Minibinder design against the Bacteriophage T5 Orf172 DNA-binding domain-containing protein of Trichomonas vaginalis

Target sequence: MISVAFHGTRAYLIDKSLIPIVLLWIDPVVGYNFITYGSFDTERCSEGLLYIVQKPKDFNTKRYKIGRTYNITQRYDSTVNRVKVVFVNDMRAAETELLEVFEKMYGAPTKGKETFEVDEIDSAIKLFDEVAEKYM

Starting binder: QNMAGYFSTAKGFKKAMLEGAKFVYEQYKKMKGVKITEEELIEKIKKSPEYKEILKEAEKIEEEEDDEDERFLNYIALFLVFVALVSSILQ

All structures and binding outcomes here are computational predictions, and none comes from an assay.

Trial 1. With K11→E + I54→T + I76→V, the binder is predicted to bind the target about as before. In the first helix, E11 loses the lysine's salt bridge to target D77, and in the third, T54 only grazes target F6. The smaller V76, in the fourth helix, rests on target I26 instead of V30. These contacts seem dispensable or offset by others, and the starting design remains the running best.

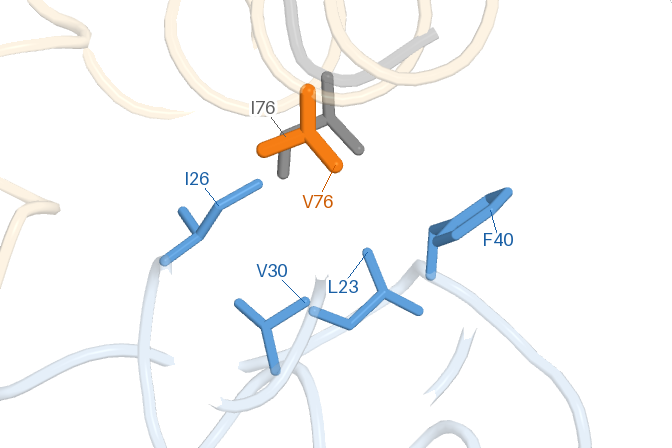
I76→V beside target L23, I26, V30 and F40, with the old side chain gray, the new one orange and the target's residues blue. The close-ups each come from a single predicted structure, whose polar contacts are dashed; a bond that most other predictions lack is treated as absent in the text.

Trial 2. Adding E57→Q to the binder is expected to make binding little different. Glutamate and glutamine at this third-helix position both make only marginal contact with target H7, so removing the charge alters little at the interface. The replacement is not kept.

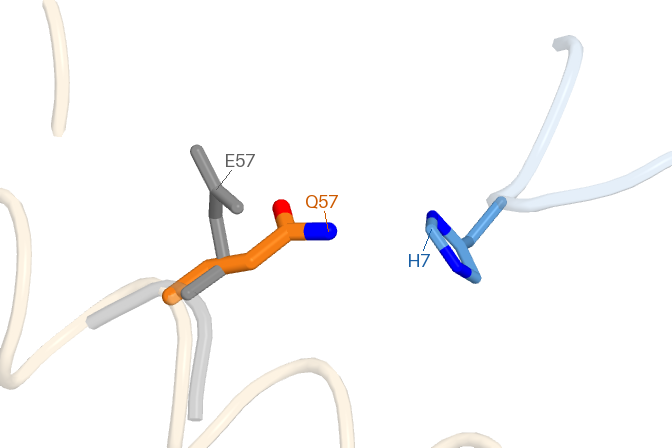
E57→Q shown with target H7.

Trial 3. Upon E62→D + E68→Q + D69→N, the complex is predicted to form about as readily. The shorter D62 loses a salt bridge to target R75, and N69, early in the fourth helix, gives up those to target R68 and R92. Q68 still hydrogen-bonds to target T69, through that residue's backbone, and also touches target Y70. The lost ion pairs may be worth little because water competes for them. The running best is unchanged.

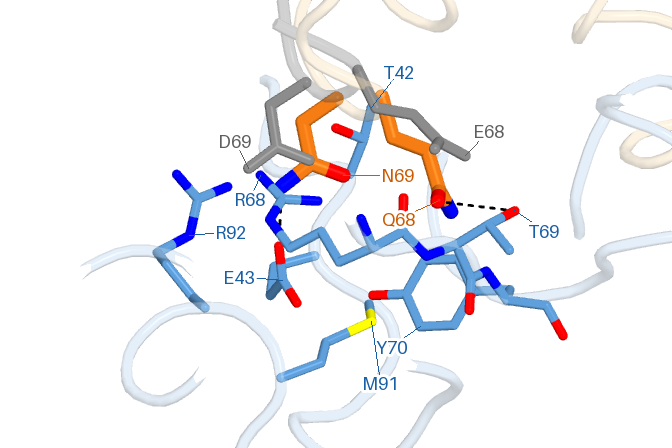
E68→Q + D69→N among target T42, E43, R68, T69, Y70 and R92.

Trial 4. With F7→Y + F23→L + E53→R, the binder is predicted to bind less readily, and no reliable bound structure emerges. In the running best, loop residue F7 lies against target I26, first-helix F23 against target I21 and W25, and E53 against target F6. A leucine may cover the tryptophan less well than a ring does, but the three effects cannot be separated. None is kept.

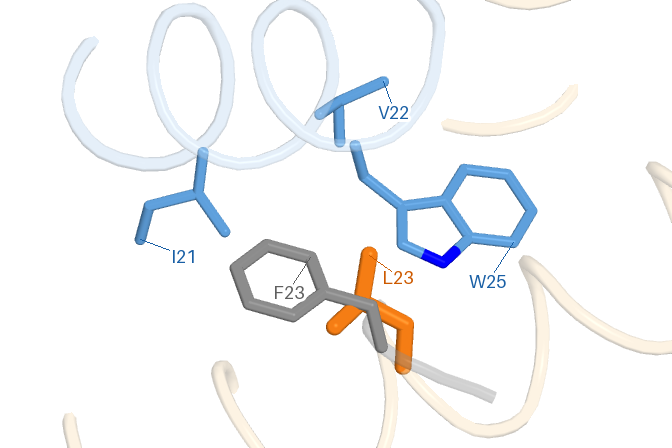
F23→L next to target I21, V22 and W25.

Trial 5. Adding G5→N + S8→N + F72→Y should make predicted binding tighter. In the N-terminal loop, G5 and S8 hardly reach the target, whereas both asparagines hydrogen-bond to target Q74, N5 through a backbone contact. N8 also lies against target R75. In the fourth helix, Y72 keeps the phenylalanine's contacts with target T42 and R44, leaves I26 and V30, and hydrogen-bonds to D27. A hydroxyl plausibly suits this partly polar site, although no replacement is tested alone. All three enter the running best.

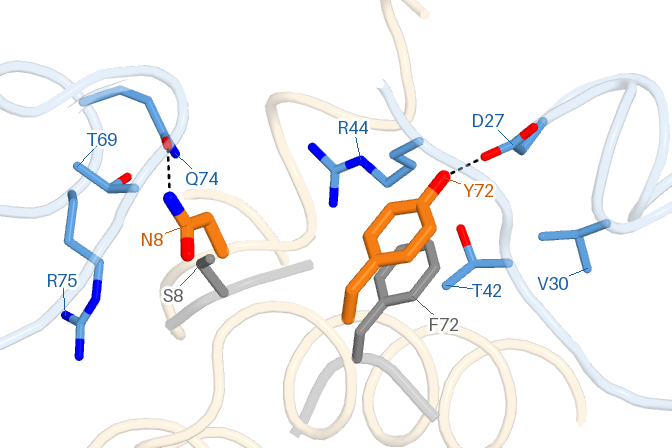
F72→Y and S8→N with target D27, V30, T42, R44, T69, Q74 and R75.

Trial 6. Upon T9→S + K52→Q + L73→R, the complex is predicted to form more readily. Loop residue 9 trades contact with target R75 for a hydrogen bond to the backbone of target Q74, while residue 52 has no lasting contact in either form. R73 lies on target F40 and T42, as the leucine did, and adds a hydrogen bond to the F40 backbone. Arginine can supply both a long nonpolar stem and a donor at its tip. N8 gains a bond to the target N71 backbone, N5 loses its bond, and all three replacements are carried forward.

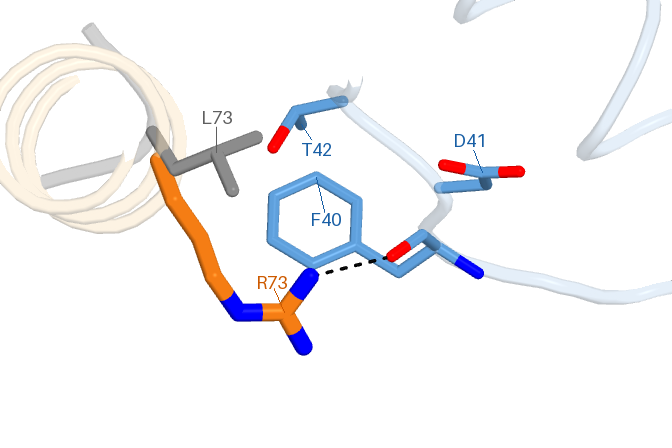
L73→R beside target F40, D41 and T42.

Trial 7. With F23→D + E62→D + L80→A + V81→P, the binder is predicted to bind far less readily, and cannot be placed with confidence. E62 is only at the fringe of the interface, but F23 covers target I21 and W25, L80 meets target L23, and V81 meets target V4, F6 and Y12. Aspartate brings charge to a nonpolar patch, alanine removes bulk, and proline tends to break a helix. Any of these could be responsible, and the set is discarded.

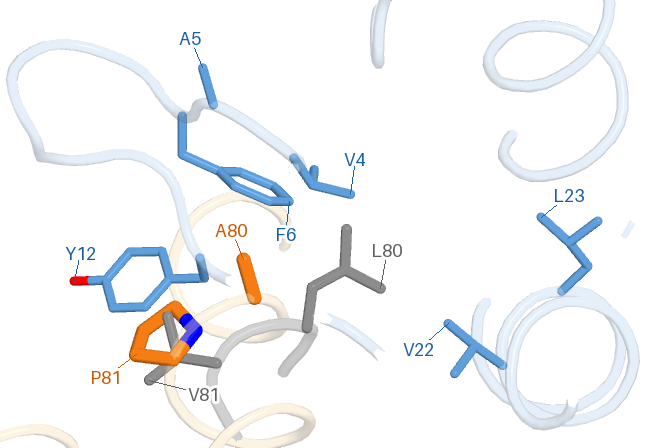
L80→A + V81→P with target V4, F6, Y12, V22 and L23.

Trial 8. Adding Q1→V + M31→K + I76→E + F79→V is expected to make binding much weaker, and the model finds no dependable binding mode. Q1 has no stable contact to lose, and M31 touches target D15. In the fourth helix, I76 sits on target I26 and F40, and F79 on target V22, W25 and I26. Burying a carboxylate and removing a large ring on this hydrophobic face are the likeliest causes, though neither is isolated. The running best stands.

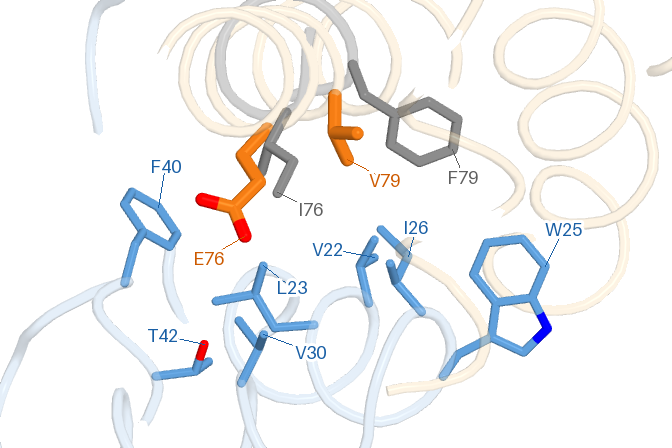
I76→E + F79→V with target V22, L23, W25, I26, V30, F40 and T42.

Trial 9. Upon A4→I + F23→W + E50→L + L78→I, the complex is predicted to form far less readily, with no trustworthy structure. Beforehand, A4 shares a backbone-to-backbone hydrogen bond with target I26, F23 contacts target I21 and W25, E50 touches target Y12, and L78 touches target F6. All the new side chains are hydrophobic, but added bulk or different branching may not fit these sites. None is retained.

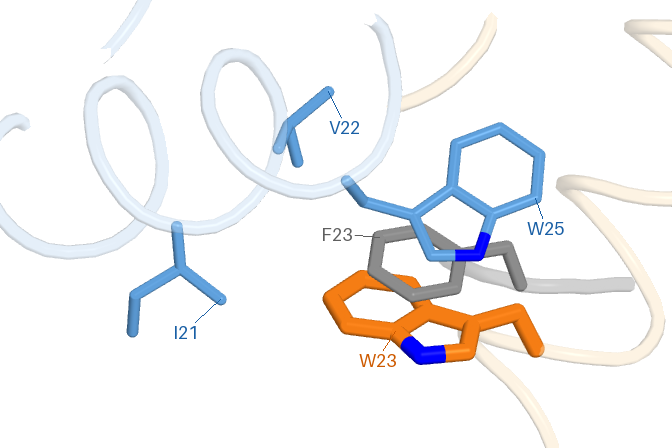
F23→W near target I21, V22 and W25.

Trial 10. With Q27→F + E68→R + S87→A, the binder is predicted to bind far less readily and shifts on the target. F27 adds target L18 to the glutamine's contact with I21, and residue 87 loses only glancing contacts. E68 had a salt bridge to target R44 and hydrogen bonds to target T69 and the Y70 backbone. R68 instead reaches the target Q74 backbone and R75, and the hydrogen bonds of binder N8 and S9 to the target's backbone disappear. A positive charge probably suits this arginine-rich area poorly, given that neutral glutamine was tolerated in trial 3. The set is dropped.

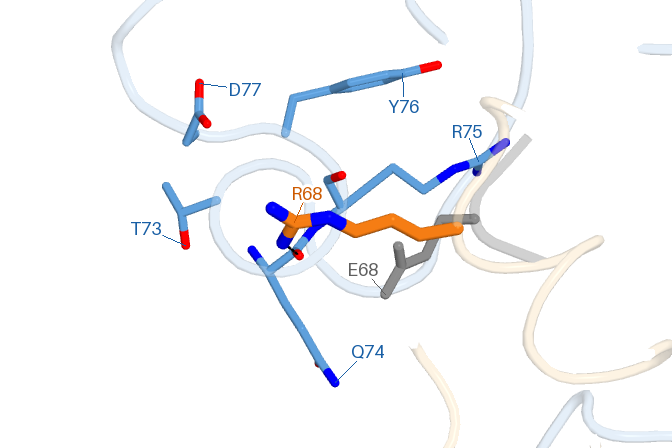
E68→R with target T73, Q74, R75, Y76 and D77, the old binder overlaid on the new pose.

Trial 11. Adding A4→L alone should make predicted binding much weaker. The backbone hydrogen bond to target I26 is lost, and the leucine merely brushes target R44 and Y70. Binder R73 also loses its bond to the target F40 backbone. The loop appears to need a small residue here to lie close to the target, which would also fit the isoleucine in trial 9. A4 stays.

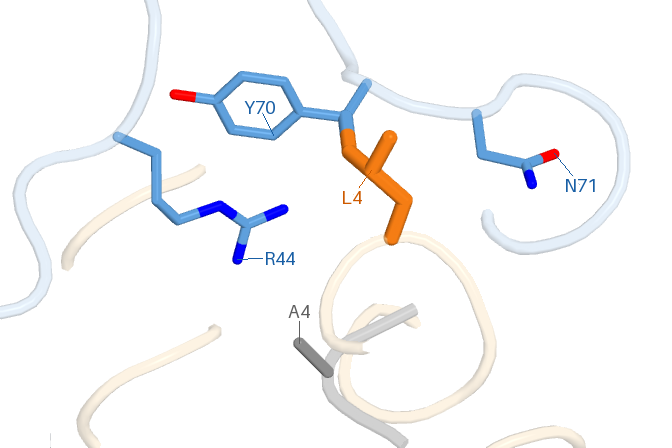
A4→L with target R44, Y70 and N71, the old binder overlaid on the new pose.

Trial 12. Upon A16→G + E53→I + E57→D + R73→M, the complex is predicted to form far less readily. G16 loses a faint contact with target W25 and may loosen the first helix. I53 keeps the contacts with target F6 and H7, while D57 exchanges contact with F6 for a hydrogen bond to H7. M73 touches only target T42, giving up both the packing and the hydrogen bond at target F40. The loss cannot be assigned to one replacement, and none is kept.

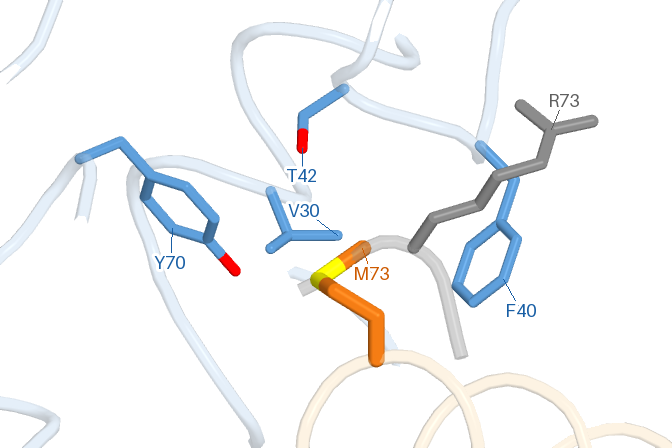
R73→M with target V30, F40, T42 and Y70.

Trial 13. With R73→M alone, the binder is predicted to bind less readily. Methionine lies against target F40, D41 and T42, but its side chain cannot donate a hydrogen bond to the F40 backbone. This suggests that arginine's polar tip adds something that packing does not. The drop is smaller than in trial 12, so the other replacements there probably contributed. R73 stays.

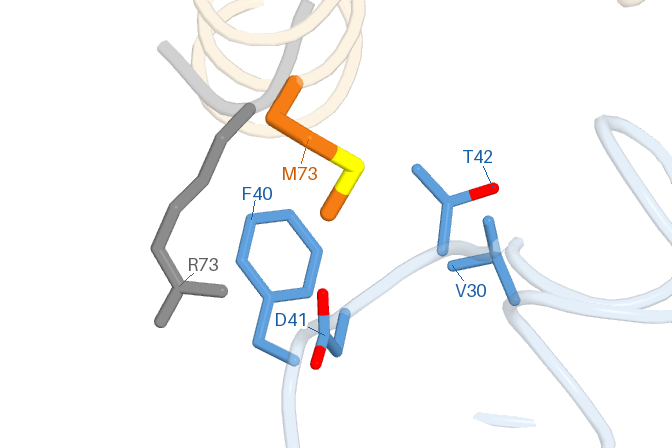
R73→M with target V30, F40, D41 and T42.

Trial 14. Adding E57→Q to the running best is expected to make binding tighter. E57 touches target F6 in this background, whereas Q57 has no persistent contact, and binder E50 takes over from E53 against F6. The contacts do not explain the gain. The replacement made little difference in trial 2, so its effect may depend on the surrounding sequence. It is carried forward.

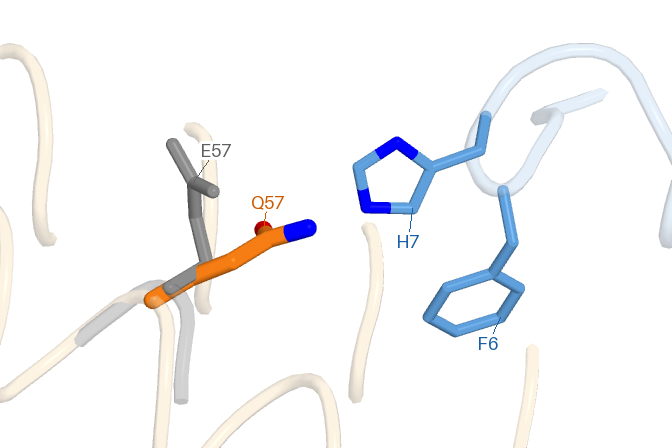
E57→Q shown with target F6 and H7.

Trial 15. Upon E53→H + Q57→K + E62→D + S88→A, the complex is predicted to form more readily. H53 draws back from target H7, residue 57 stays out of contact, and A88 rests on target Y12 as the serine did. D62 loses a salt bridge to target R75, but that arginine gains one with binder E68 and a backbone hydrogen bond with binder D66. This rearrangement may help, as may alanine's preference for helices. All four join the running best.

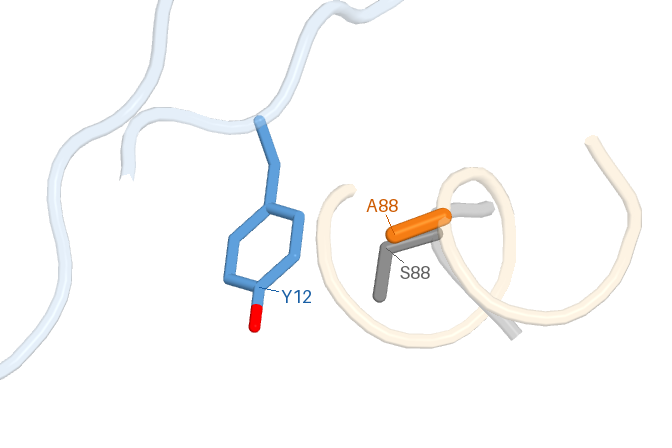
S88→A beside target Y12.

Trial 16. With N8→D alone, the binder is predicted to bind far less readily. D8 keeps the asparagine's hydrogen bond to target T69 and its contact with target R75. However, binder E68 loses its bonds to target T69 and the Y70 backbone, and binder D66 loses its bond to target R75. An extra carboxylate may disturb these acidic residues, at a cost that a new salt bridge between binder K11 and target D77 does not repay. N8 stays.

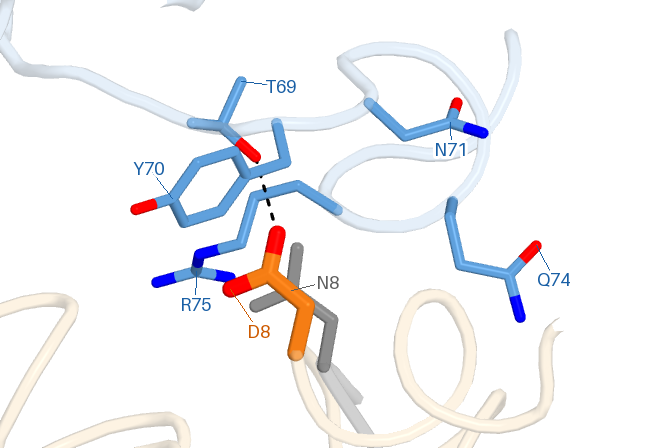
N8→D among target T69, Y70, N71, Q74 and R75.

Trial 17. Adding S9→F + K32→V + D66→R + R71→D should make predicted binding much weaker, and no credible bound structure results. Phenylalanine is a bulky substitute for S9, which bonds to the target Q74 backbone, while K32 only skims target D15. D66, in the loop before the fourth helix, pairs with target K65, which an arginine would tend to repel. D71 might relieve the like-charge contact of R71 with target R75, but any benefit is hidden. The set is discarded.

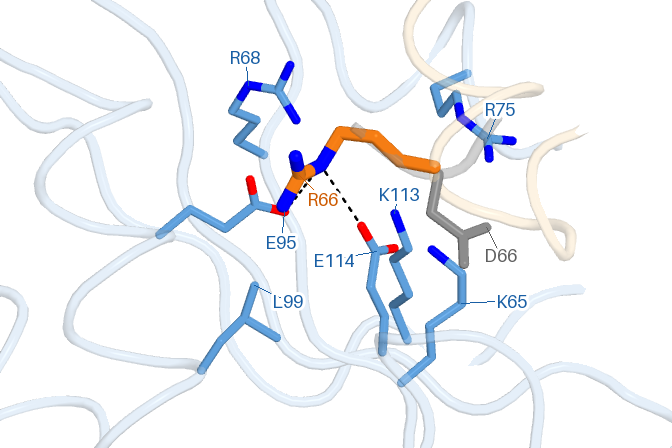
D66→R with target K65, R68, R75, K113 and E114.

Trial 18. Upon R73→N, the complex is predicted to form far less readily. Asparagine scarcely reaches target F40 and D41 and makes no bond to the F40 backbone. Binder I76 and A77 also lose contact with F40. Together with the methionine result, this suggests that the position needs length as well as a hydrogen-bond donor. R73 is retained.

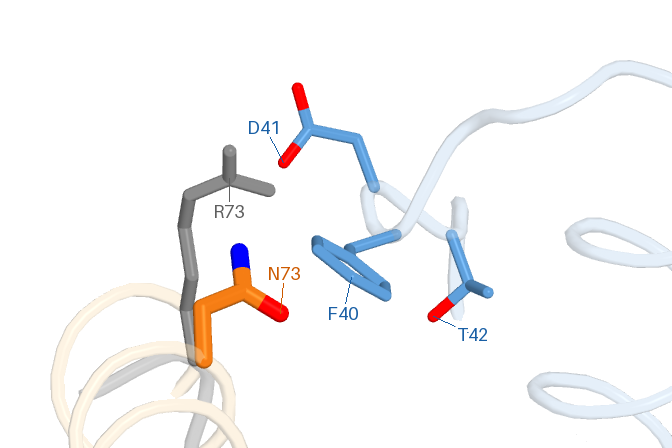
R73→N beside target F40, D41 and T42.

Trial 19. With S9→T + D66→Y + V83→Y, the binder is predicted to bind far less readily. T9 touches target R75 but lacks the serine's bond to the target Q74 backbone. Y66 forfeits the salt bridge to target K65 and the bond to R75, and binder N8 and E68 also lose polar contacts. Y83 keeps the valine's contacts with target L18 and V22, adding I14 and a hydrogen bond to the D15 backbone. The polar losses may outweigh these additions, and none of the three is kept.

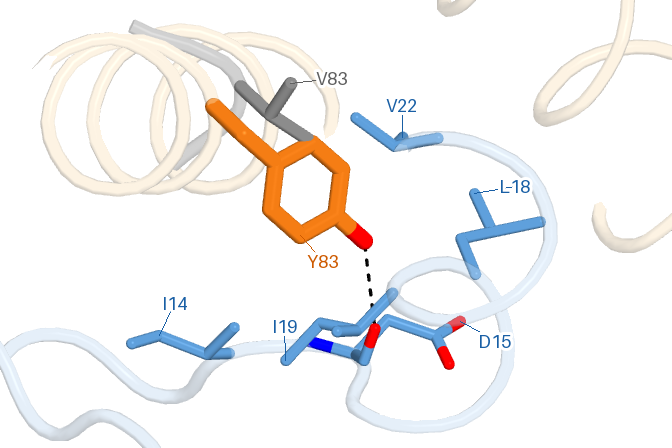
V83→Y with target I14, D15, L18, I19 and V22.

The best design overall comes from trial 15. It is predicted to bind far better than the starting binder, and its interface is modelled with confidence.

Final binder: QNMANYFNSAKGFKKAMLEGAKFVYEQYKKMKGVKITEEELIEKIKKSPEYQHILKKAEKIDEEEDDEDERYRNYIALFLVFVALVSAILQ

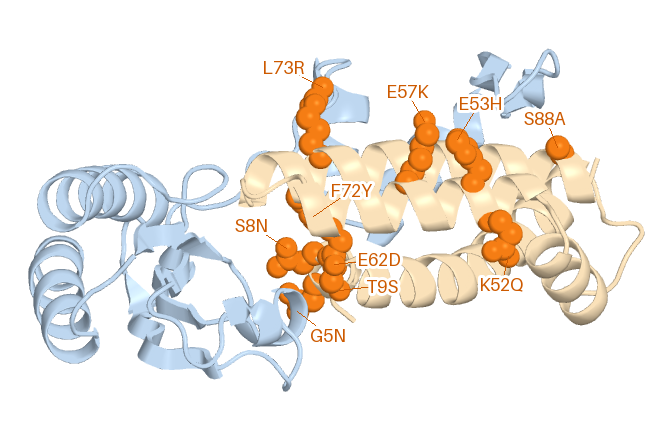
The whole final complex, with the target pale blue, the binder pale orange and side chains that differ from the start as orange spheres.

The predictions favor a binder that covers the target's hydrophobic surface with well-fitted nonpolar side chains. Binder F23 and F79 meet target W25 and its helical neighbors, while I76, L80 and V83 lie against target I26, F40, L23, L18 and V22. Binder V81, A84, L85 and A88 cover the region around target V4, F6 and Y12. Designs that put charge or proline among these residues fare badly, although such replacements are tested only in combination.

Around that core, the predictions favor specific hydrogen bonds. The best-supported choices are a long donor, arginine, at binder position 73 for the target F40 backbone, a neutral asparagine at 8 near target T69 and R75, and a small residue at 4. With less certainty, they favor tyrosine at 72 for target D27, serine at 9 for the target Q74 backbone, and acidic residues at 66 and 68 facing target K65 and R75. Some salt bridges, such as those of binder 62 and 69, appear dispensable. The changes to avoid are bulk at 4, an acid at 8, a short or purely nonpolar residue at 73 and, probably, a positive charge at 66 or 68.